# Side-chain replacements in a minibinder against a Vibrio DUF3718 protein

The target was a DUF3718 domain-containing protein from Vibrio.

Target sequence: MGKIIISLLFLTNLSHANEMVNEYKKLSSDFIVEYIKGSDNAKEIALKQLDVDPSDSAALLRLSISLDDKQCKNIKNYYLELGSENEIQDISRAIIQRRCHFK

Starting binder: MRRRRRRVLRRIIRADRMLKSLYRRARRRATEEERGAVRRFHRFLQRLIYEILYRYEEEEESVEVLEEELDELYTLLFFLYFYFSS

Modelled complex:
């Protein structure tokens, strides 16, 4: 979590970094709204964030709790390549394993 | 100034209390496969709370940075709550 925030602040100049951070924060806020509503858009937001950065542990967590059974075959190859590089990824992987009944 | 900083401390304390409650629930609800990851995630969140508190005590860290870190922490507590609430 803290590593991702620090990386965003160091990688871009101030005005460009602000635009990228604001867009990311908006998507993350939209996820919460859509998730509480039970909307399929919640998982689409998480997938969009992972498409931009497959190593985004927060987006992986968002996917893990918003995924439904219908999507499990679509993410199986991605799941098989997941490691356990940090605690957020660790819990996200366990949630996906349980929800999709992966071995 | 002092009011905003005092609110940061209250939010840290509340986060600690929430985590204890959420972890008790998660332990009861987690499958065998989830149990190790849940335990490691709990320790991670505890460590994050202690790090925020430590920086709060140092007084050199800006209130704005601490507030951002608390927002991230509460997002993680939100996910823990909703996944294990049923």
């Amino acid at each position: 979590m803290g590593k991702i925030i620090i990386s965003l602040l160091f990688l871009t100049n101030l005005s460009h970094a602000n635009e990228m951070v604001n867009e990311y924060k908006k998507l993350s806020s939209d996820f919460i709204v859509e998730y509480i509503k039970g909307s399929d858009n919640a998982k689409e937001i998480a997938l969009k964030q992972l498409d931009v950065d497959p190593s985004d542990s927060a987006a992986l967590l968002r996917l893990s709790i918003s995924l439904d059974d219908k999507q499990c075959k679509n993410i199986k190859n991605y799941y098989l390549e997941l490691g356990s590089e940090n605690e957020i990824q660790d819990i996200s992987r366990a949630i996906i394993q349980r929800r999709c009944h992966f071995k | 100034m002092r009011r905003r900083r005092r609110r940061v401390l209250r939010r840290i304390i509340r986060a600690d209390r929430m985590l204890k409650s959420l972890y008790r629930r998660a332990r009861r609800r987690a499958t065998e496969e989830e149990r190790g990851a849940v335990r490691r995630f709990h320790r991670f969140l505890q460590r994050l709370i202690y790090e925020i508190l430590y920086r709060y005590e140092e007084e050199e860290e800006s209130v704005e940075v601490l507030e951002e870190e608390l927002d991230e922490l509460y997002t993680l507590l939100f996910f823990l709550y909703f996944y294990f609430s049923s």

All structures and binding outcomes below are predictions, with no experimental measurements behind them.

## The region around target Arg98

Replacing the binder's Glu34 with Gln and Phe82 with Thr was expected to lower affinity. Glu34, on helix 2, had lain against target Ala94 and formed a salt bridge with Arg98, while Phe82, on helix 3, had rested on target Tyr35. The mutant, which could not be placed reliably, lacked both the charge and the ring, and either loss may have mattered.

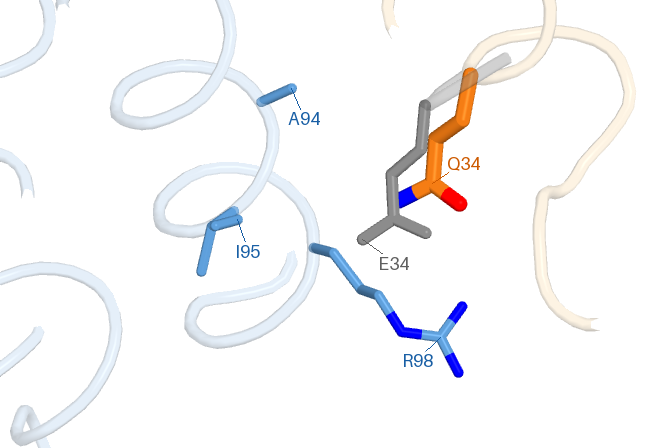
Glu34 to Gln on the earlier pose, with the old side chain gray, the new one orange, and target Ala94, Ile95 and Arg98 blue. Dashes in these pictures mark polar contacts in a single prediction; a bond that most other predictions lack is treated as absent in the text.

For Glu34 to Asp alone, the prediction was reduced binding, again with no dependable pose. Asp kept the charge but was one carbon shorter, suggesting that reach toward target Arg98 mattered. The starting sequence remained the working design.

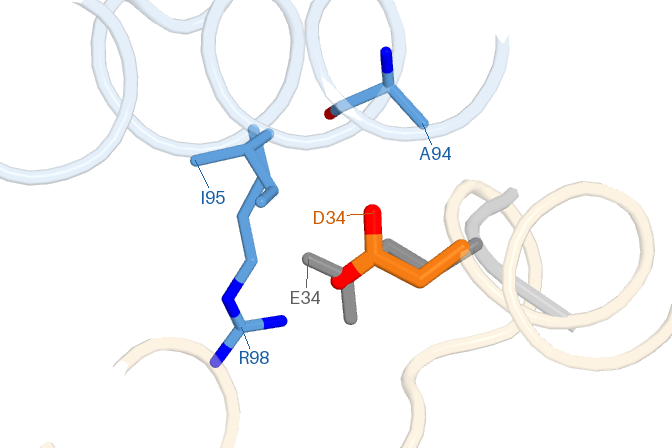
Glu34 to Asp on the earlier pose, beside target Ala94, Ile95 and Arg98.

## The binder's N terminus and helix 2

Relative to the working design, Met1 to Ser with Leu45 to Ala gave a better predicted binder, and both replacements were kept. Neither position touched the target consistently, before or after. Elsewhere, Phe79 gained target Tyr35 but left Arg62, Leu80 reached target Ile91, and Phe41 left target Glu87 and Ile88. Any effect was presumably indirect, and the contacts did not establish its cause.

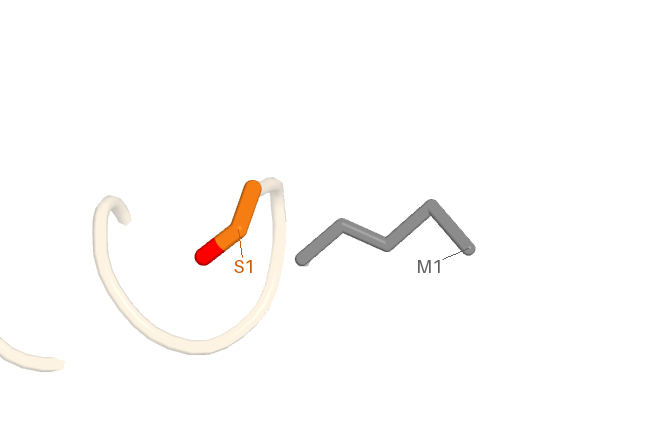
Met1 to Ser, with no target residue near enough to draw.

With Glu34 to Asp and Phe44 to Arg, the interface was predicted to bind far worse, and its geometry was uncertain. Phe44 had covered target Glu87 and Ile88. Arg might have paired with that glutamate but was probably a poor partner for the isoleucine, and Asp34 had already been unfavorable alone.

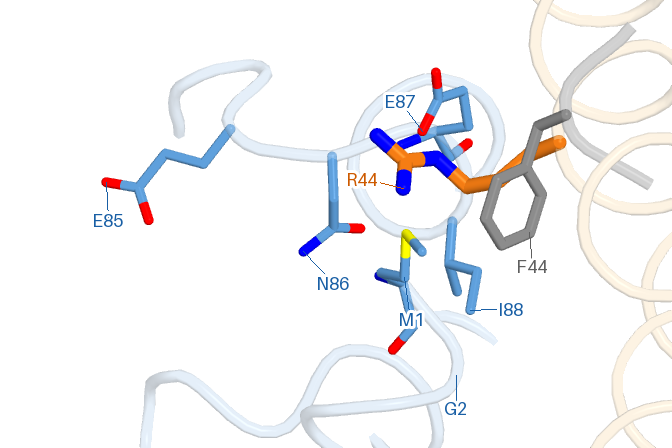
Phe44 to Arg on the earlier pose, near target Glu87 and Ile88.

Glu34 to Trp with Glu51 to Gln was computed to be strongly unfavorable for binding. No credible complex emerged. Glu51 had only grazed target Met1, so the likelier cause was the bulky, uncharged indole replacing glutamate beside target Ala94 and Arg98.

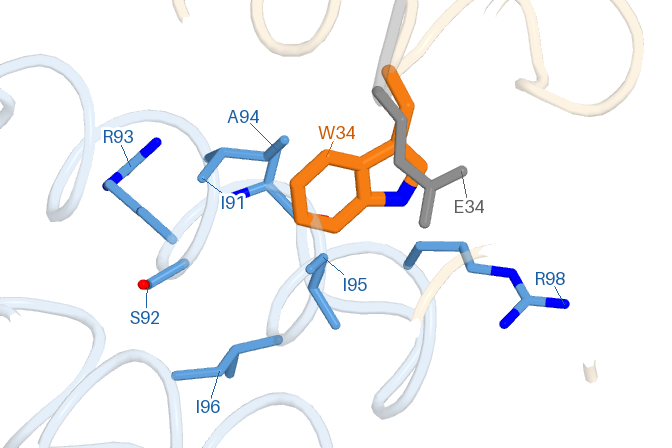
Glu34 to Trp on the earlier pose, near target Ala94, Ile95 and Arg98.

## The binding faces of helices 2 and 3

The Val38 to Phe, Tyr83 to Asp mutant, built from the working design, was predicted to be much the weaker binder. Its placement was unresolved. Tyr83 had lain against target Ile65 and Ile95 and hydrogen-bonded to Arg98, a combination that a short carboxylate was unlikely to reproduce. Phe38 also added bulk where Val had just brushed target Ile91.

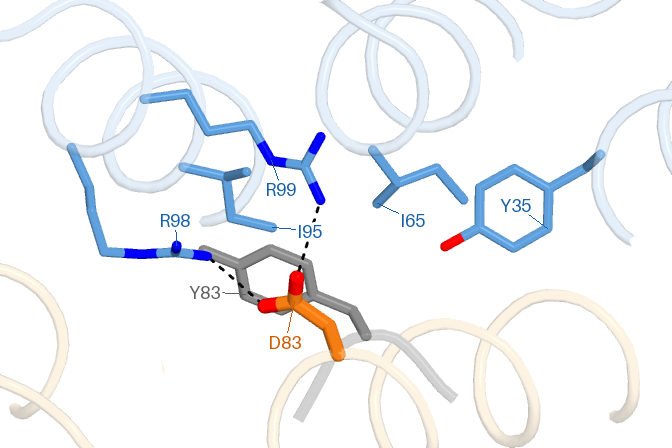
Tyr83 to Asp among target Tyr35, Ile65, Ile95, Arg98 and Arg99.

Phe41 to Thr with Glu69 to Arg was expected to lower affinity sharply and gave no trustworthy pose. Phe41 had packed against target Ile91, to which Thr offered less nonpolar surface. Glu69 had made only marginal contact with target Ile6, although its charge reversal may also have contributed.

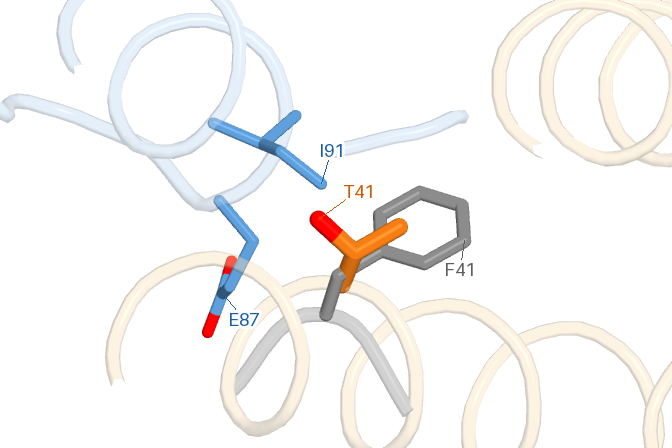
Phe41 to Thr on the earlier pose, beside target Glu87 and Ile91.

For Glu51 to Gln with Glu72 to Leu, the prediction was greatly reduced binding, with no settled arrangement of the chains. The binder's two glutamates had only skimmed target Met1 and Ile6, respectively. Both replacements removed negative charge, but such slight contacts did not explain the loss.

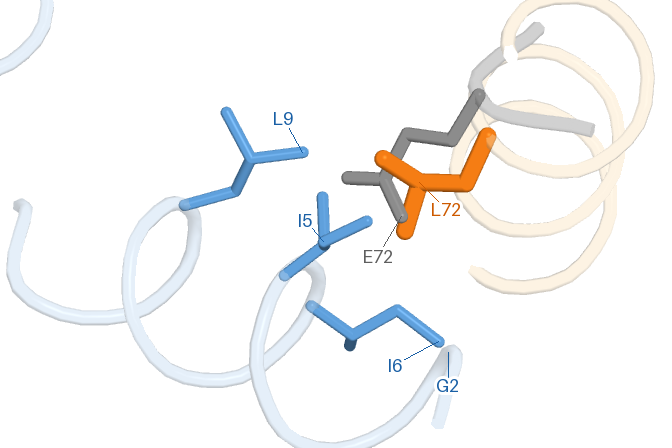
Glu72 to Leu on the earlier pose, near target Ile5, Ile6 and Leu9.

Compared with the working design, Phe44 to Ala with Glu72 to Lys made a far poorer predicted binder that could not be positioned with confidence. Ala removed the ring that had covered target Glu87 and Ile88, while Lys reversed a charge near target Ile6. Their effects could not be separated.

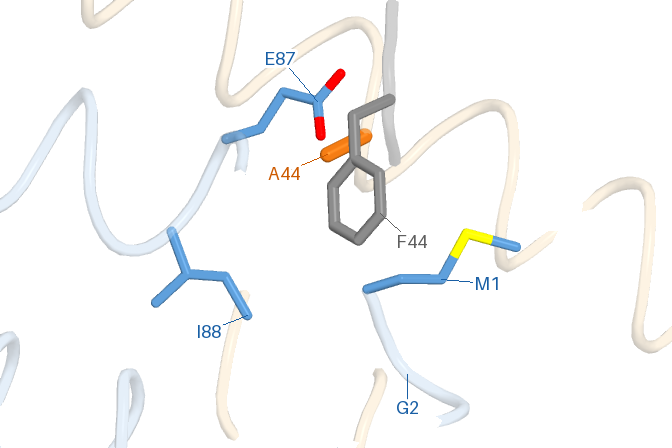
Phe44 to Ala on the earlier pose, near target Glu87 and Ile88.

With Glu34 to Ile and Phe44 to Met, the modelled interface bound far worse and had no reliable structure. Ile could not offer target Arg98 an opposite charge, and flexible Met may have covered target Glu87 and Ile88 less well than a flat ring.

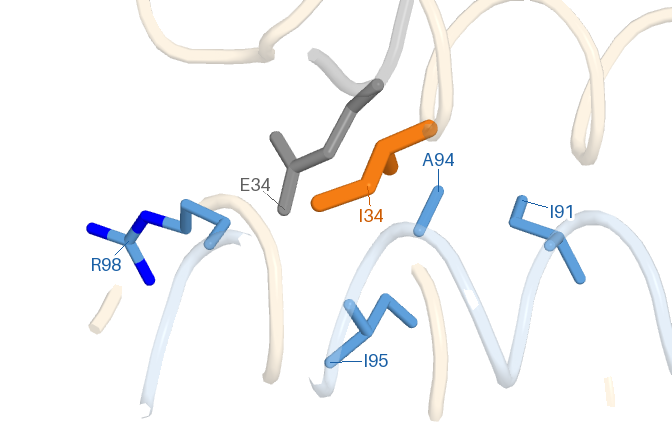
Glu34 to Ile on the earlier pose, near target Ala94, Ile95 and Arg98.

## Surfaces around target Ile65 and Ile91

Phe79 to Ile, on helix 3, was predicted to be strongly favorable for binding and entered the working design. Phe had contacted target Phe31, Ile32, Tyr35 and Ile65, whereas Ile kept Ile65 and lay against Leu61 and Arg62. The binder's Leu76 also reached target Ala58, and Phe82 gained target Ile32 and Ile36. The smaller, branched side chain apparently let the helix seat more closely on this largely hydrophobic surface.

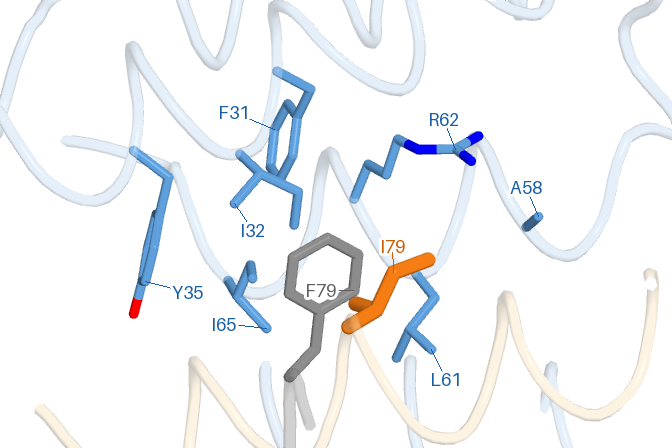
Phe79 to Ile among target Phe31, Ile32, Tyr35, Leu61, Arg62 and Ile65.

The Ala37 to Met, Val38 to Thr mutant of this working design was much the weaker binder in the prediction, and its pose was indeterminate. Ala37 had fitted against target Asp90 and Ile91, where Met may have been too large. Thr38 also introduced a hydroxyl at the edge of target Ile91.

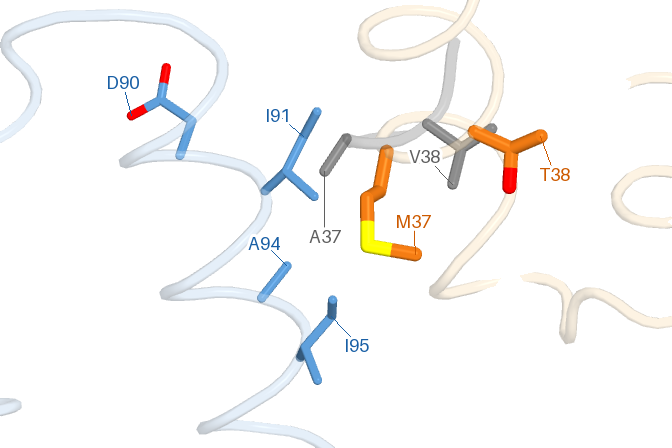
Ala37 to Met and Val38 to Thr, near target Asp90, Ile91, Ala94 and Ile95.

Glu34 to Leu with Glu72 to Asp was expected to lower affinity severely, and no convincing complex formed. Glu72 had no persistent target contact at this stage, whereas Glu34 touched target Ala94 and formed a salt bridge with Arg98. Losing the glutamate at position 34 was therefore the more plausible cause.

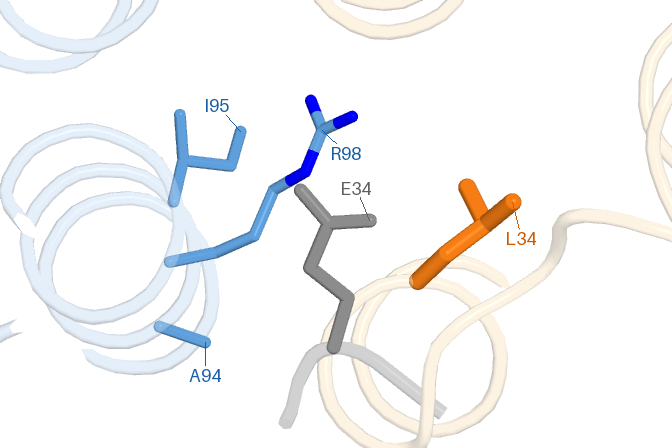
Glu34 to Leu on the earlier pose, beside target Ala94, Ile95 and Arg98.

For Ile79 to Phe with Tyr83 to Phe, the prediction was much reduced binding. The binder shifted, Phe79 resumed its former contacts, and the packing that Leu76 and Phe82 had gained with Ile79 disappeared. Phe83 touched target Ile95, Arg98 and Arg99 but lost Ile65 and the hydrogen bond to Arg98. New contacts from Arg29 to target Arg98 and from Leu76 to target Leu61 did not compensate. Because the reversion undid a large gain, the cost of removing the hydroxyl remained unclear.

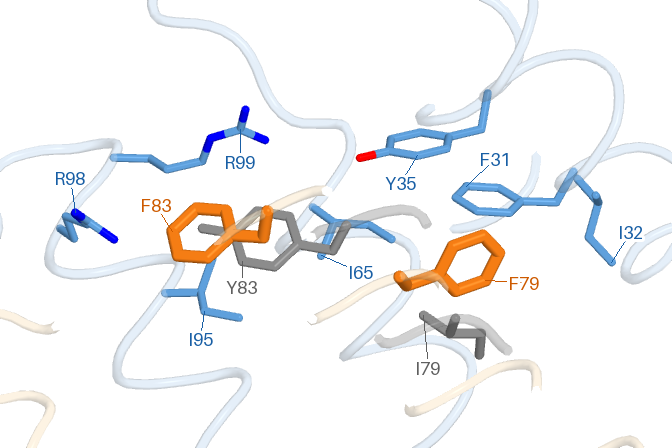
Ile79 to Phe and Tyr83 to Phe, near target Phe31, Tyr35, Ile65, Ile95 and Arg98.

Relative to the working design, Ala37 to Leu alone produced a far poorer predicted binder with no well-defined pose. This single replacement supported the inference that helix 2 had little room against target Asp90 and Ile91.

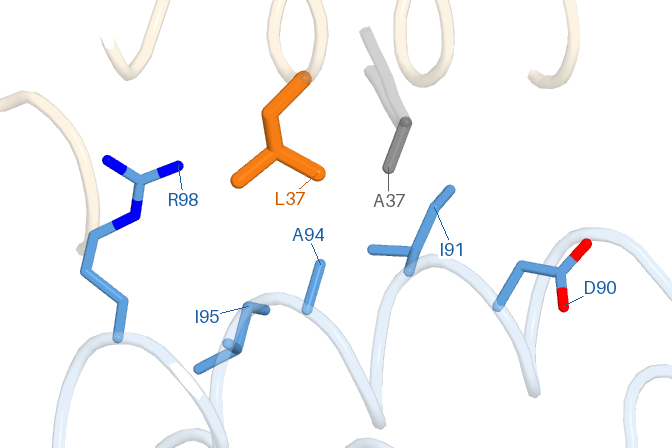
Ala37 to Leu, near target Asp90, Ile91 and Ala94.

## Contacts near target Ser28, Tyr35 and Ala94

With Thr75 to Asn and Phe82 to Tyr, the interface was predicted to bind far better, and both were carried forward. Thr75 had scarcely reached target Ala58 and Arg62. Asn75 packed against target Ser28 and Ile32 and hydrogen-bonded to Arg62 and the Ser28 backbone. Tyr82 kept target Tyr35 and Ile36 but left Ile32. As the binder shifted, Asp71 formed a salt bridge with target Lys25, Phe41 contacted target Ile91, and Ile79 reached target Phe31. The amide's ability to both donate and accept hydrogen bonds offered a plausible explanation, although neither replacement was tested alone.

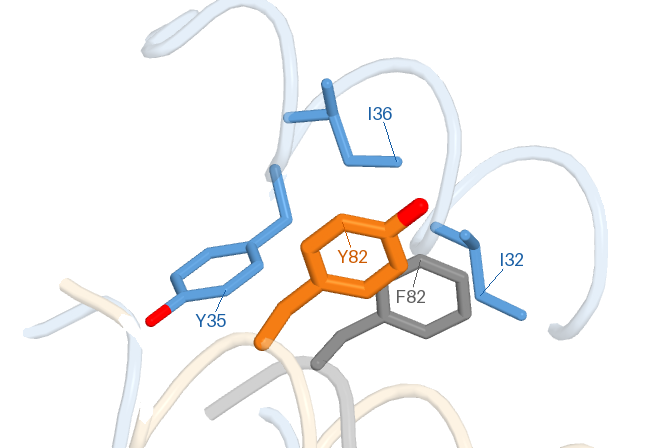
Phe82 to Tyr, beside target Ile32, Tyr35 and Ile36.

Tyr54 to Arg with Tyr82 to Pro was computed to be highly unfavorable for binding. Position 54 stayed clear of steady target contact, while Pro82 retained target Tyr35 but lost Ile36. The pose moved, separating Phe44 from target Ile88, Asp71 from target Lys25, and Asn75 from the target's Ser28 backbone. Proline lacks a backbone amide hydrogen and may have distorted helix 3.

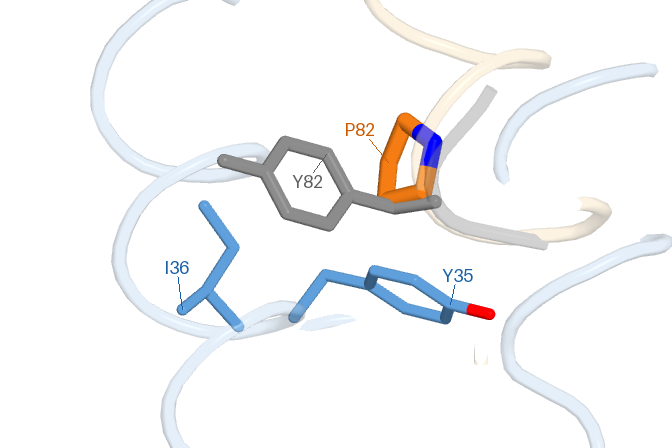
Tyr82 to Pro, beside target Tyr35 and Ile36.

The Ala37 to Leu mutant, now built from the working design containing Asn75 and Tyr82, was predicted to be much the weaker binder. Leu kept target Ile91 and exchanged Asp90 for Ala94, and the binder's Arg40 gained packing against target Asp90. However, Thr31 lost target Arg98, Leu76 lost target Ile88, and Ile79 lost target Ile32. The extra bulk appeared to disturb the fit of both helices.

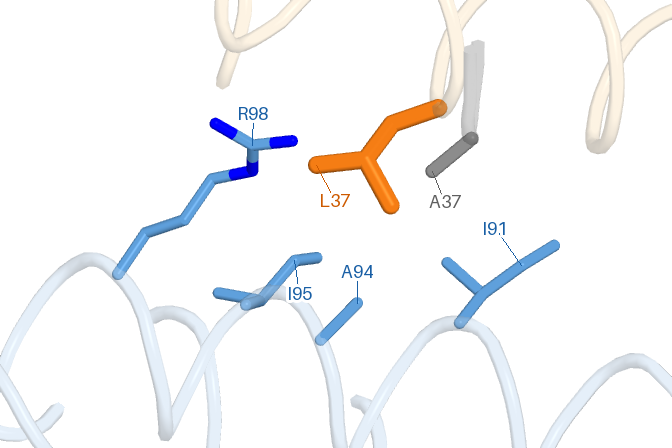
Ala37 to Leu, with the old binder laid onto the new pose, near target Ile91, Ala94, Ile95 and Arg98.

## What the target wants from a binder

The best design carried Met1 to Ser, Leu45 to Ala, Thr75 to Asn, Phe79 to Ile and Phe82 to Tyr. It was predicted to bind far better than the starting design, through a confidently modelled interface.

Final binder: SRRRRRRVLRRIIRADRMLKSLYRRARRRATEEERGAVRRFHRFAQRLIYEILYRYEEEEESVEVLEEELDELYNLLFILYYYFSS

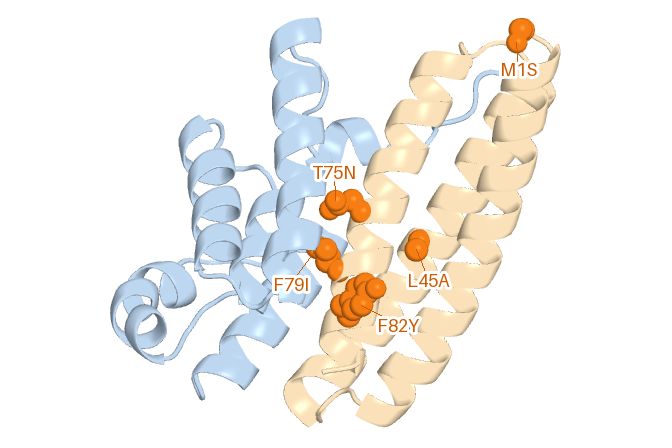
The final complex, with the target pale blue, the binder pale orange, and side chains that differ from the start as orange spheres.

On helix 3, the predictions favored Ile over Phe at position 79, against target Phe31, Ile32, Leu61, Arg62 and Ile65, with Leu76 and Leu80 extending the nonpolar surface. The best design flanked these with aromatic residues, Tyr82 on target Tyr35 and Ile36, and Tyr83 on target Ile65 and Ile95 with a hydrogen bond to Arg98. Polar anchors came from Asn75 at target Ser28 and Arg62, Asp71 at target Lys25, and Glu72 at target Arg62.

On helix 2, the predictions favored small Ala37 against target Asp90 and Ile91, and retention of Phe41 and Phe44 over target Ile91 and Ile88. Arg40 and Arg47 paired with target Asp90 and Glu87. Glu remained the preferred residue at position 34, beside target Arg98, although their salt bridge was not present in every model, including the final one.

The clearest changes to avoid, each isolated by a single replacement, were Asp at 34, Leu at 37 and Phe at 79. The predictions also disfavored losing the rings at 41, 44, 82 or 83 and replacing Glu72, although that evidence came only from double mutants.